# Mutating an antibody Fv against a clostridial DUF433 protein

The binder covers a patch of loops and helices on a DUF433 domain-containing protein from Clostridia, where basic and acidic side chains lie alongside hydrophobic ones. All structures and binding outcomes here come from computation, not measurement.

Target sequence: MQEISPGIVVDPEIKGGKPVIKGTRVPVDLLLGKLAGGATYEEVMEEYELTRDQIYAALRFAATVSTPITCNTTGRDLE

Starting Fv: VH: QVQLQESGPGLVEPSGTLSLTCAVSGGSDFGSQFWTWVRQTPGTGLEWIGEIDYTESTDYNPSLKSRVTISVDKSKNQFSLKLSSVIAADTAAYYCARESMSKNAIAYWGQGTLVTVSS VL: DIQMTQSPSSLSASVGDRVSITCRASQNIDIGLNWYQQKPGKAPKLLINAGKTLQSGVPSRVSGSGSGTDFTLTISSLQSEDFATYYCQQAHTDSWTFGQGTKVEIK

Backbone model:
Amino acid sequence: MQEISPGIVVDPEIKGGKPVIKGTRVPVDLLLGKLAGGATYEEVMEEYELTRDQIYAALRFAATVSTPITCNTTGRDLE
Amino acid sequence: QVQLQESGPGLVEPSGTLSLTCAVSGGSDFGSQFWTWVRQTPGTGLEWIGEIDYTESTDYNPSLKSRVTISVDKSKNQFSLKLSSVIAADTAAYYCARESMSKNAIAYWGQGTLVTVSS
Amino acid sequence: DIQMTQSPSSLSASVGDRVSITCRASQNIDIGLNWYQQKPGKAPKLLINAGKTLQSGVPSRVSGSGSGTDFTLTISSLQSEDFATYYCQQAHTDSWTFGQGTKVEIK
């Protein structure tokens, strides 16, 4: 198990190394798909028994990996 | 609250195919869950068969993998189990279930249905 | 494949007794252990996940402890509704395995 972003882990023995919320098997891509389909934060929290901070961790992770190789003060890649 | 109910033939001939369906009612979005089959005998106890996830990707118990197919019909809120080439040792109570991803556990169970492989 | 061994396979006890059931994993599963209760003719019911976390509606006389390879389910004062079979289950990997069960019978 490796924490690849705060609150987000991968483990080759769990769903083939899919990013999941730490301490759970809730995949980040599932959460993002629910939100993109119009689910509210409250609905996702109730459905998957997550805290708001856990959902924010997934969103922060997704923003990091989906962001083009850019930008700090000079347009360089975010890490 | 989610309810799960197994259905299918209670008697299967040796070398045939065991085929069960789990009808899911109540609860939330059927297509965004992990669905599981477990079986139970007095001799072997509880045995996890496998699961199907929201992408329709499957994971199977390695000891059964060559004979197992789990599939889903989202239009009917149903998922199914097929176990091919059955033998007497496949006689068991079969449960369908829903996992809790946050608890990493099997939280919601069907009532179970007995399937007998006739000799 | 992770083997789960429960002990004892059965026990007889009276209402009010303290009982303990142990579960041993063949390799380290950290806290990835669940406990289920099953009454005759019924499906298993999840009691505890992650070694010690009680499910809603489970009375506080039921507790779980342990980590690594050795886990214990304890019922501090047995009640009539506690006579059942108890199963442990490892959830450390995607290939879930159960202990063989422990039957708790009335003396």

The target's loops contribute K15, R25, V26, P27 and E49, and its helices D29, L30, K34, E47 and Y48. Binder residues are marked VH or VL, and unmarked residues belong to the target. Numbering is sequential along each chain, not by an antibody scheme. Each mutant is made from, and compared with, the best design so far, called the reference.

## VH D29V

VH D29, in CDR-H1, forms a salt bridge with K34. Is valine here an upgrade over the reference?

Result: No, it is a predicted downgrade. Valine makes no lasting contact, and the VH S28 hydrogen bond to E47 and VH D53 salt bridge to K15 also go. Removing the lysine's acidic partner probably loosens this edge of the interface.

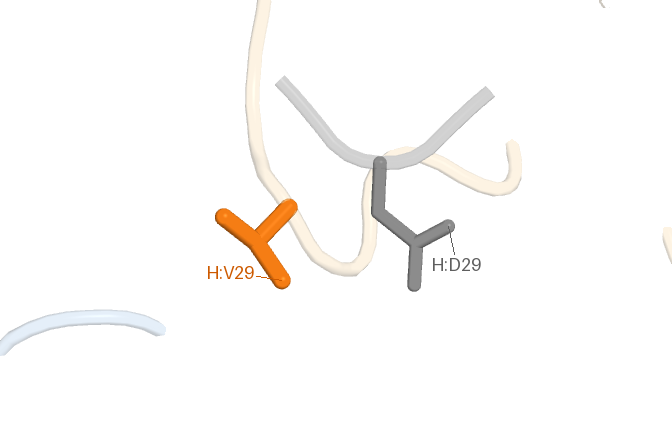
VH D29V, with the old binder laid onto the new pose, shows the old side chain in gray and the new in orange; target residues, blue in these close-ups, are too distant to draw. These views use one predicted model apiece and draw its polar contacts as dashes; the description keeps to bonds found in a majority of the models.

## VH M101Y

VH M101, in CDR-H3, rests against V26, L30 and Y48 and shares a backbone hydrogen bond with R25. Is tyrosine beneficial, detrimental or neutral?

Result: Detrimental, by prediction. Tyrosine keeps the backbone bond and touches R25, V26, P27 and L30, but leaves Y48. VH D53 and VH D59 lose their salt bridges to K15, suggesting that the bulky ring shifts the fit.

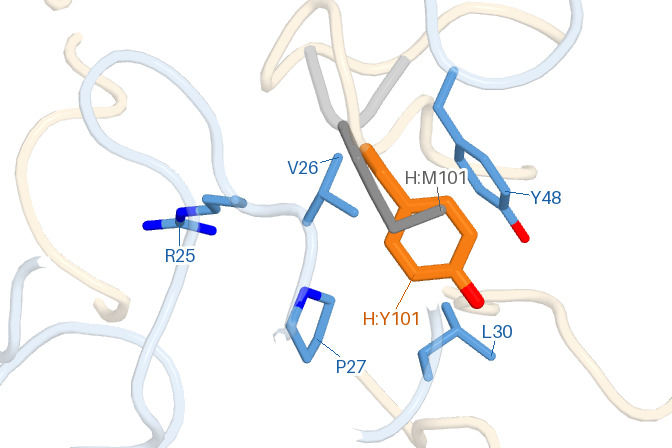
VH M101Y is shown with target R25, V26, P27, L30 and Y48.

## VL T93Y

VL T93, in CDR-L3, only grazes E13. Does tyrosine make a better binder than the reference?

Result: No, it is expected to be poorer. The ring lies against E13 and VH D53 trades K15 for K18, while salt bridges from VH D59 to K15 and VL D94 to R25 disappear. The added contact may not repay the disturbed charge pairs.

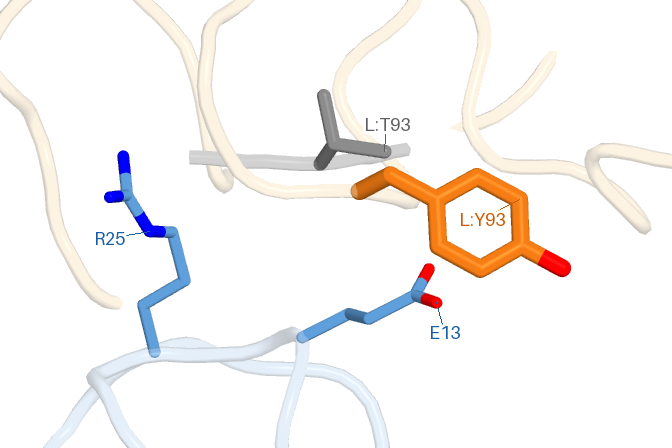
VL T93Y is shown with target E13 and R25.

## VH Y54W and VL D94E

VH Y54, in CDR-H2, hydrogen-bonds to K18 and D29 and leans on P27, D29 and L30. VL D94, in CDR-L3, touches I14 and K15, bonds to the E13 and K15 backbone, and pairs with R25. Would this double mutant outcompete the reference?

Result: No, it is predicted to lose. Tryptophan retains only P27 and L30, and glutamate merely touches E13 and I14. Both larger residues give up their polar bonds, so either could be responsible.

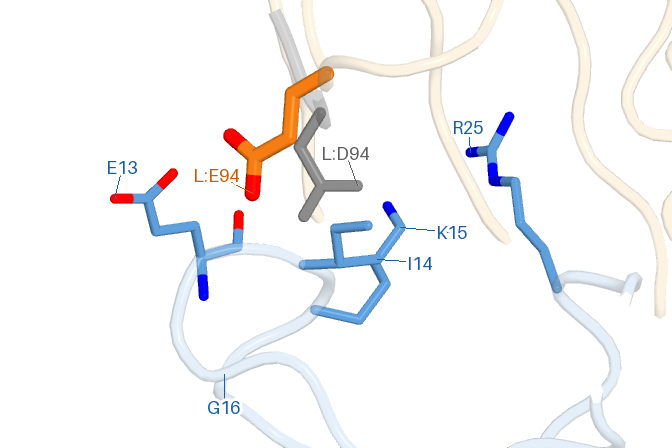
VL D94E is shown with target E13, I14, K15, G16 and R25.

## VH D53Y and VL D94I

VH D53, in CDR-H2, forms a salt bridge with K15, while VL D94 holds the E13–K15 loop and R25. What is the verdict on tyrosine and isoleucine?

Result: Strongly unfavourable, with much weaker predicted binding. The mutant cannot be placed reliably on the target, so its contacts are unknown. Losing two acids facing basic residues is a plausible cause, though the mutations cannot be judged separately.

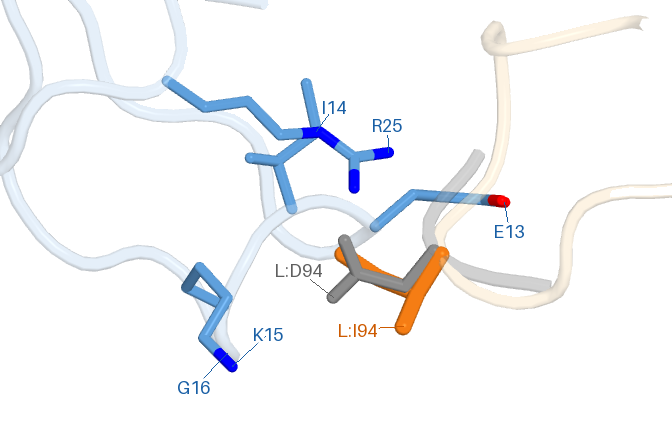
VL D94I, laid onto the earlier design's pose, is shown with target E13, I14, K15, G16 and R25.

## VH M101L

VH M101 lies against V26, L30 and Y48, with its backbone bonded to R25. Which way does leucine shift affinity?

Result: Upward, in the prediction, and this mutant becomes the reference. Leucine keeps the backbone bond and nestles against R25 and V26. VH F34 gains P27 and VH E99 pairs with K15, although VH D53 lets go of that lysine and two hydrogen bonds elsewhere disappear. A shorter, branched hydrophobic side chain may let the surrounding loops settle better.

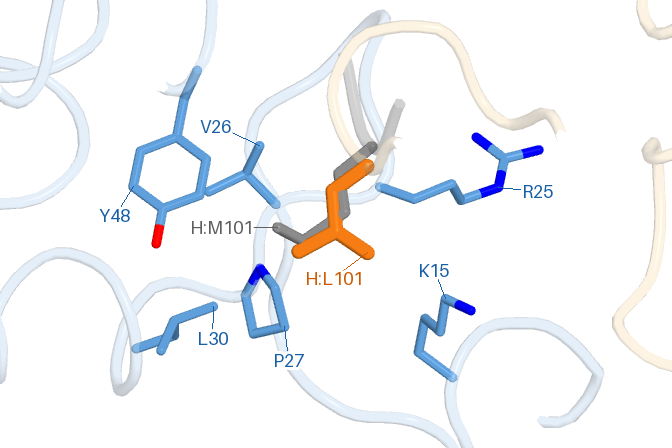
VH M101L is shown with target K15, R25, V26, P27, L30 and Y48.

## VH D53Q and VH Y54N

VH D53 now pairs with K18. VH Y54 covers K18, P27, D29 and L30 and hydrogen-bonds to D29. Are glutamine and asparagine an upgrade?

Result: No, they are a large predicted downgrade. Glutamine only brushes L30, asparagine holds nothing consistently, and VH F34 loses P27. The missing aromatic surface is a likely contributor, but neither mutation is tested alone.

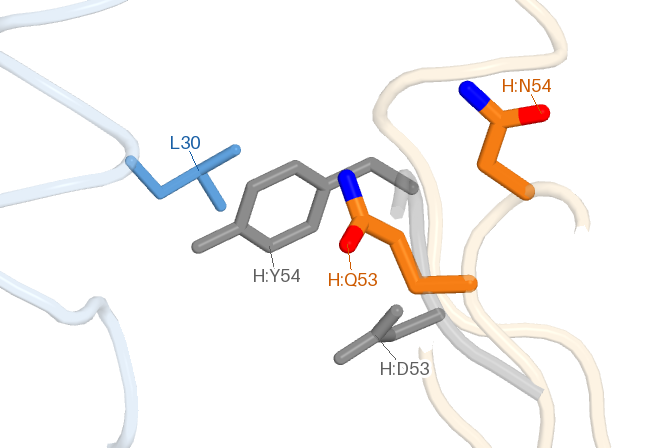
VH D53Q and VH Y54N are shown with target L30, with the old binder laid onto the new pose.

## VH S28K and VH S102N

VH S28, in CDR-H1, just reaches E47. VH S102, in CDR-H3, touches Y48 and E49 and hydrogen-bonds to E49. Are lysine and asparagine beneficial, detrimental or neutral?

Result: Neutral, as modelled, so the reference stays. Lysine pairs with E46 and rests on E47, while asparagine touches E49 and bonds to its backbone. A salt bridge at the rim may add little because water competes for both charges, or the two mutations may offset each other.

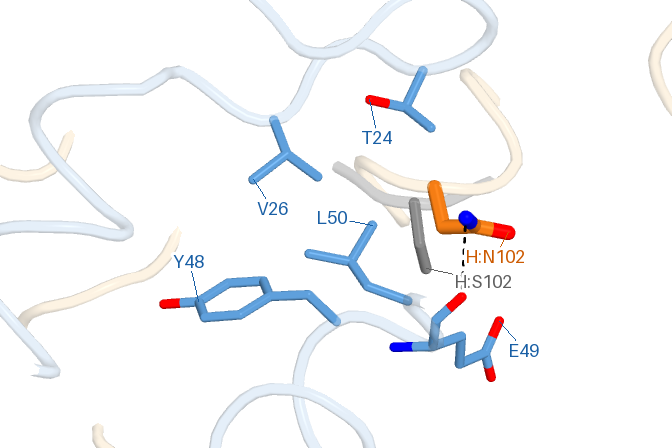
VH S102N is shown with target T24, V26, Y48, E49 and L50.

## VH L101E

VH L101 sits against R25 and V26 and bonds to the R25 backbone. Does glutamate make a better binder?

Result: No, it is predicted to be far poorer. Glutamate keeps those contacts and even adds a salt bridge to K15, so the contacts alone do not explain the drop. Stripping water from a charge in this largely hydrophobic site probably costs more than the pairing returns.

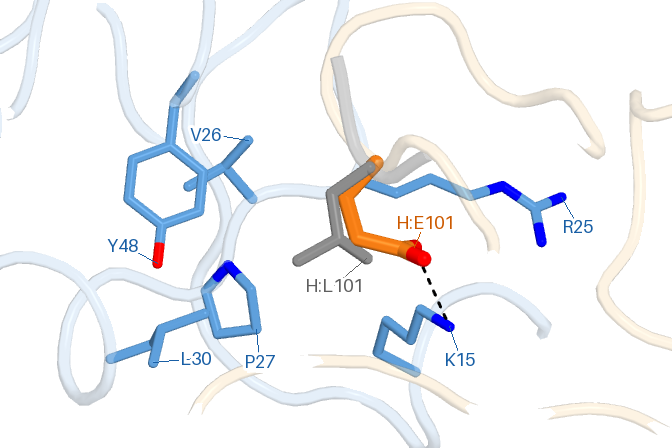
VH L101E is shown with target K15, R25, V26, P27, L30 and Y48.

## VH E51N

VH E51, in CDR-H2, forms a salt bridge with K15. Would the asparagine mutant outcompete the reference?

Result: No, it would be expected to lose. Asparagine scarcely reaches K15, and VH F34 slips off P27. The lysine seems to need the charge and reach of glutamate here.

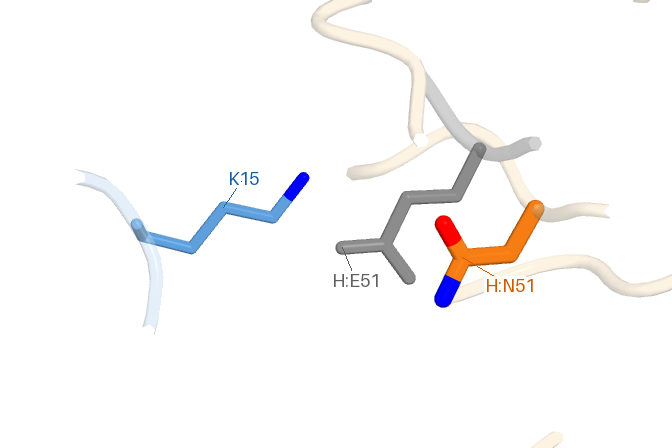
VH E51N is shown with target K15.

## VH Q33Y and VH F34W

In CDR-H1, VH Q33 lightly touches E47 and VH F34 presses against K15 and P27. What is the verdict on tyrosine and tryptophan?

Result: Strongly unfavourable for predicted binding. No trustworthy pose emerges. Two enlarged neighbours may crowd the interface or reshape the loop, but neither can be singled out.

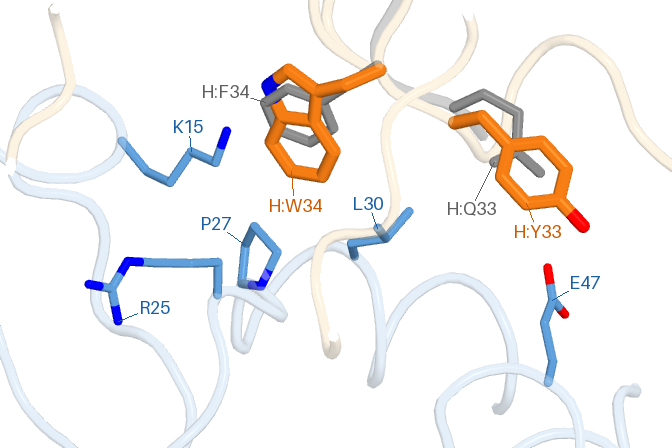
VH Q33Y and VH F34W, laid onto the earlier design's pose, are shown with target K15, R25, P27, L30 and E47.

## VL D94K

VL D94 touches E13 and I14 and hydrogen-bonds to the backbone of E13, K15 and G16. Which way does lysine shift affinity?

Result: Downward; computed affinity drops. Lysine still touches E13 and I14 but loses all those bonds, and nearby salt bridges rearrange. Glutamate also lost the backbone bonds here, which suggests that aspartate's short reach matters as well as its charge.

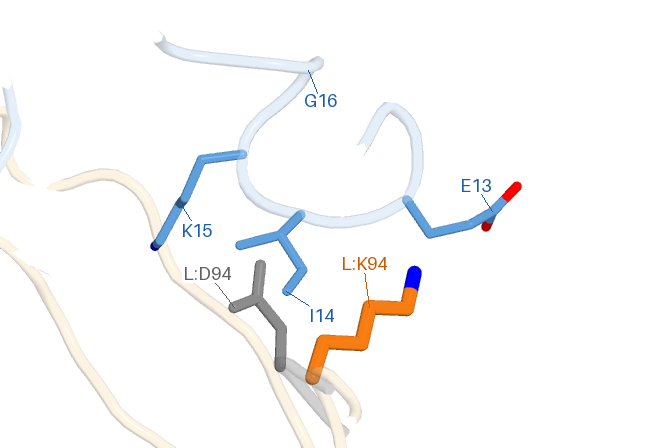
VL D94K is shown with target E13, I14, K15 and G16.

## VH D53P and VH S102G

VH D53 pairs with K18, and VH S102 touches Y48 and hydrogen-bonds to E49. Are proline and glycine an upgrade?

Result: Yes, they are a predicted upgrade, and both enter the reference. Proline has no persistent contact, and glycine skims G23, T24, V26 and Y48. VH L101 gains Y48 and VH K103 settles against E49, while VH Y54 loses P27. Proline may stiffen CDR-H2 and glycine may let CDR-H3 approach more closely, but the credit cannot be divided.

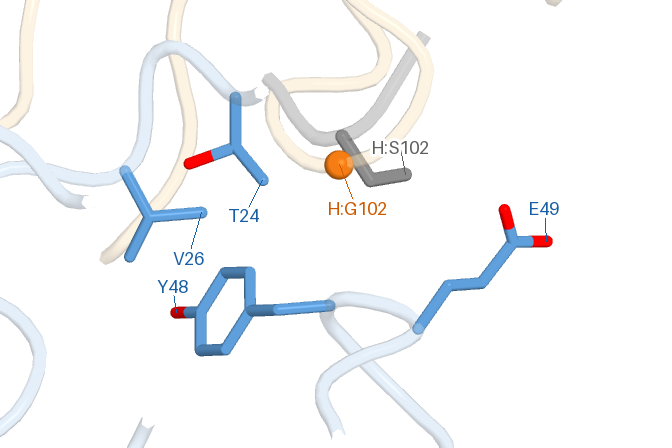
VH S102G is shown with target T24, V26, Y48 and E49.

## VH R98Y

VH R98, at the base of CDR-H3, makes no regular contact with the target. Is tyrosine beneficial, detrimental or neutral?

Result: Strongly detrimental, by prediction. Tyrosine makes no regular contact either, yet VH S28 loses its hydrogen bond to E47, VH F34 loses P27, and VL D94 no longer rests on K15. The arginine probably supports the shape of the binding loops.

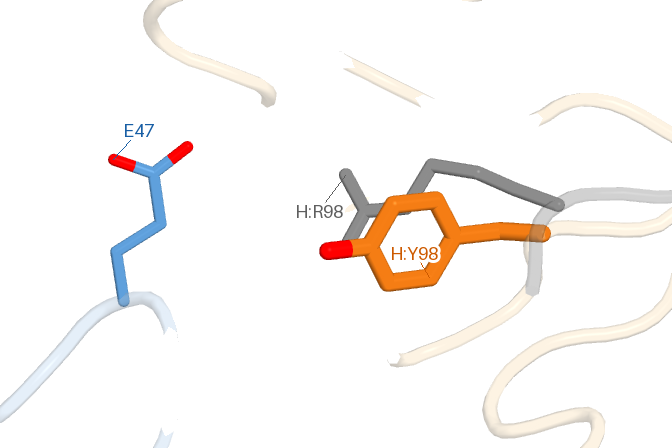
VH R98Y is shown with target E47.

## VL H92R

VL H92, in CDR-L3, hydrogen-bonds to R25 through its backbone. Does arginine make a better binder?

Result: Yes, it is predicted to bind better and becomes the reference. Arginine keeps that bond, lies against M1 and forms a salt bridge with D11, while VH Y54 regains P27. Its length and positive charge apparently extend the interface without sacrificing the existing hold.

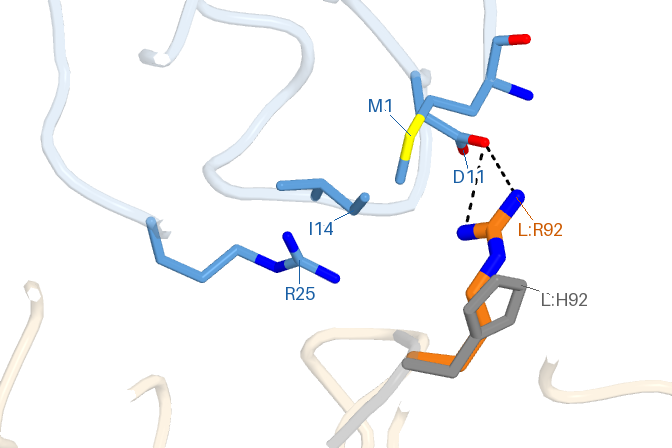
VL H92R is shown with target M1, D11, I14 and R25.

## VH T55S and VH L101M

VH T55, in CDR-H2, grazes K18. VH L101 contacts R25, V26 and Y48. Would the serine and methionine mutant outcompete the reference?

Result: No, it is predicted to lose by a wide margin. Serine holds nothing steadily, and methionine keeps the R25 backbone bond but lies against L30 and Y48. Despite new hydrogen bonds elsewhere, VH F34 loses P27 and VH E99 loses K15. This reverses gains seen with leucine, pointing to methionine, although serine may contribute.

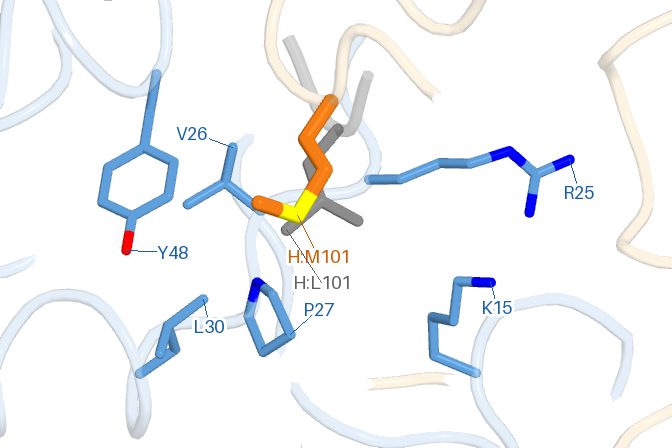
VH L101M is shown with target K15, R25, V26, P27, L30 and Y48.

## The final design

The best design carries VH D53P, VH M101L, VH S102G and VL H92R. Its interface is modelled with confidence, and its predicted binding is far better than the starting design's.

Final Fv: VH: QVQLQESGPGLVEPSGTLSLTCAVSGGSDFGSQFWTWVRQTPGTGLEWIGEIPYTESTDYNPSLKSRVTISVDKSKNQFSLKLSSVIAADTAAYYCARESLGKNAIAYWGQGTLVTVSS VL: DIQMTQSPSSLSASVGDRVSITCRASQNIDIGLNWYQQKPGKAPKLLINAGKTLQSGVPSRVSGSGSGTDFTLTISSLQSEDFATYYCQQARTDSWTFGQGTKVEIK

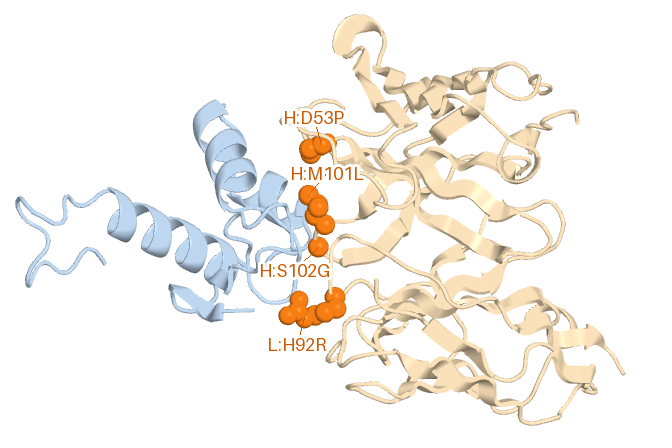
The final complex shows the target in pale blue, the binder in pale orange, and side chains that differ from the start as orange spheres.

## What this target wants

The predictions favor a compact hydrophobic side chain at VH 101, with leucine against R25, V26 and Y48, and the aromatics VH F34 and VH Y54 around P27. They favor acids around K15, supplied by VH E51, VH E99 and VL D94, the last also gripping the target's backbone. At the edges, VH D29 pairs with K34, VH K103 with E49, and VL R92 with D11. VH P53 and VH G102 are favored as a pair, and VH R98 is worth keeping for its likely supporting role.

The predictions argue against charge or a bulky ring at VH 101, longer side chains at VL 94, tyrosine at VL 93, and enlarging VH 33 and 34 together. They also discourage removing the acid at VH 29 or VH 51. An added salt bridge is no guarantee of improvement, and seems to help when the side chain also suits its surroundings.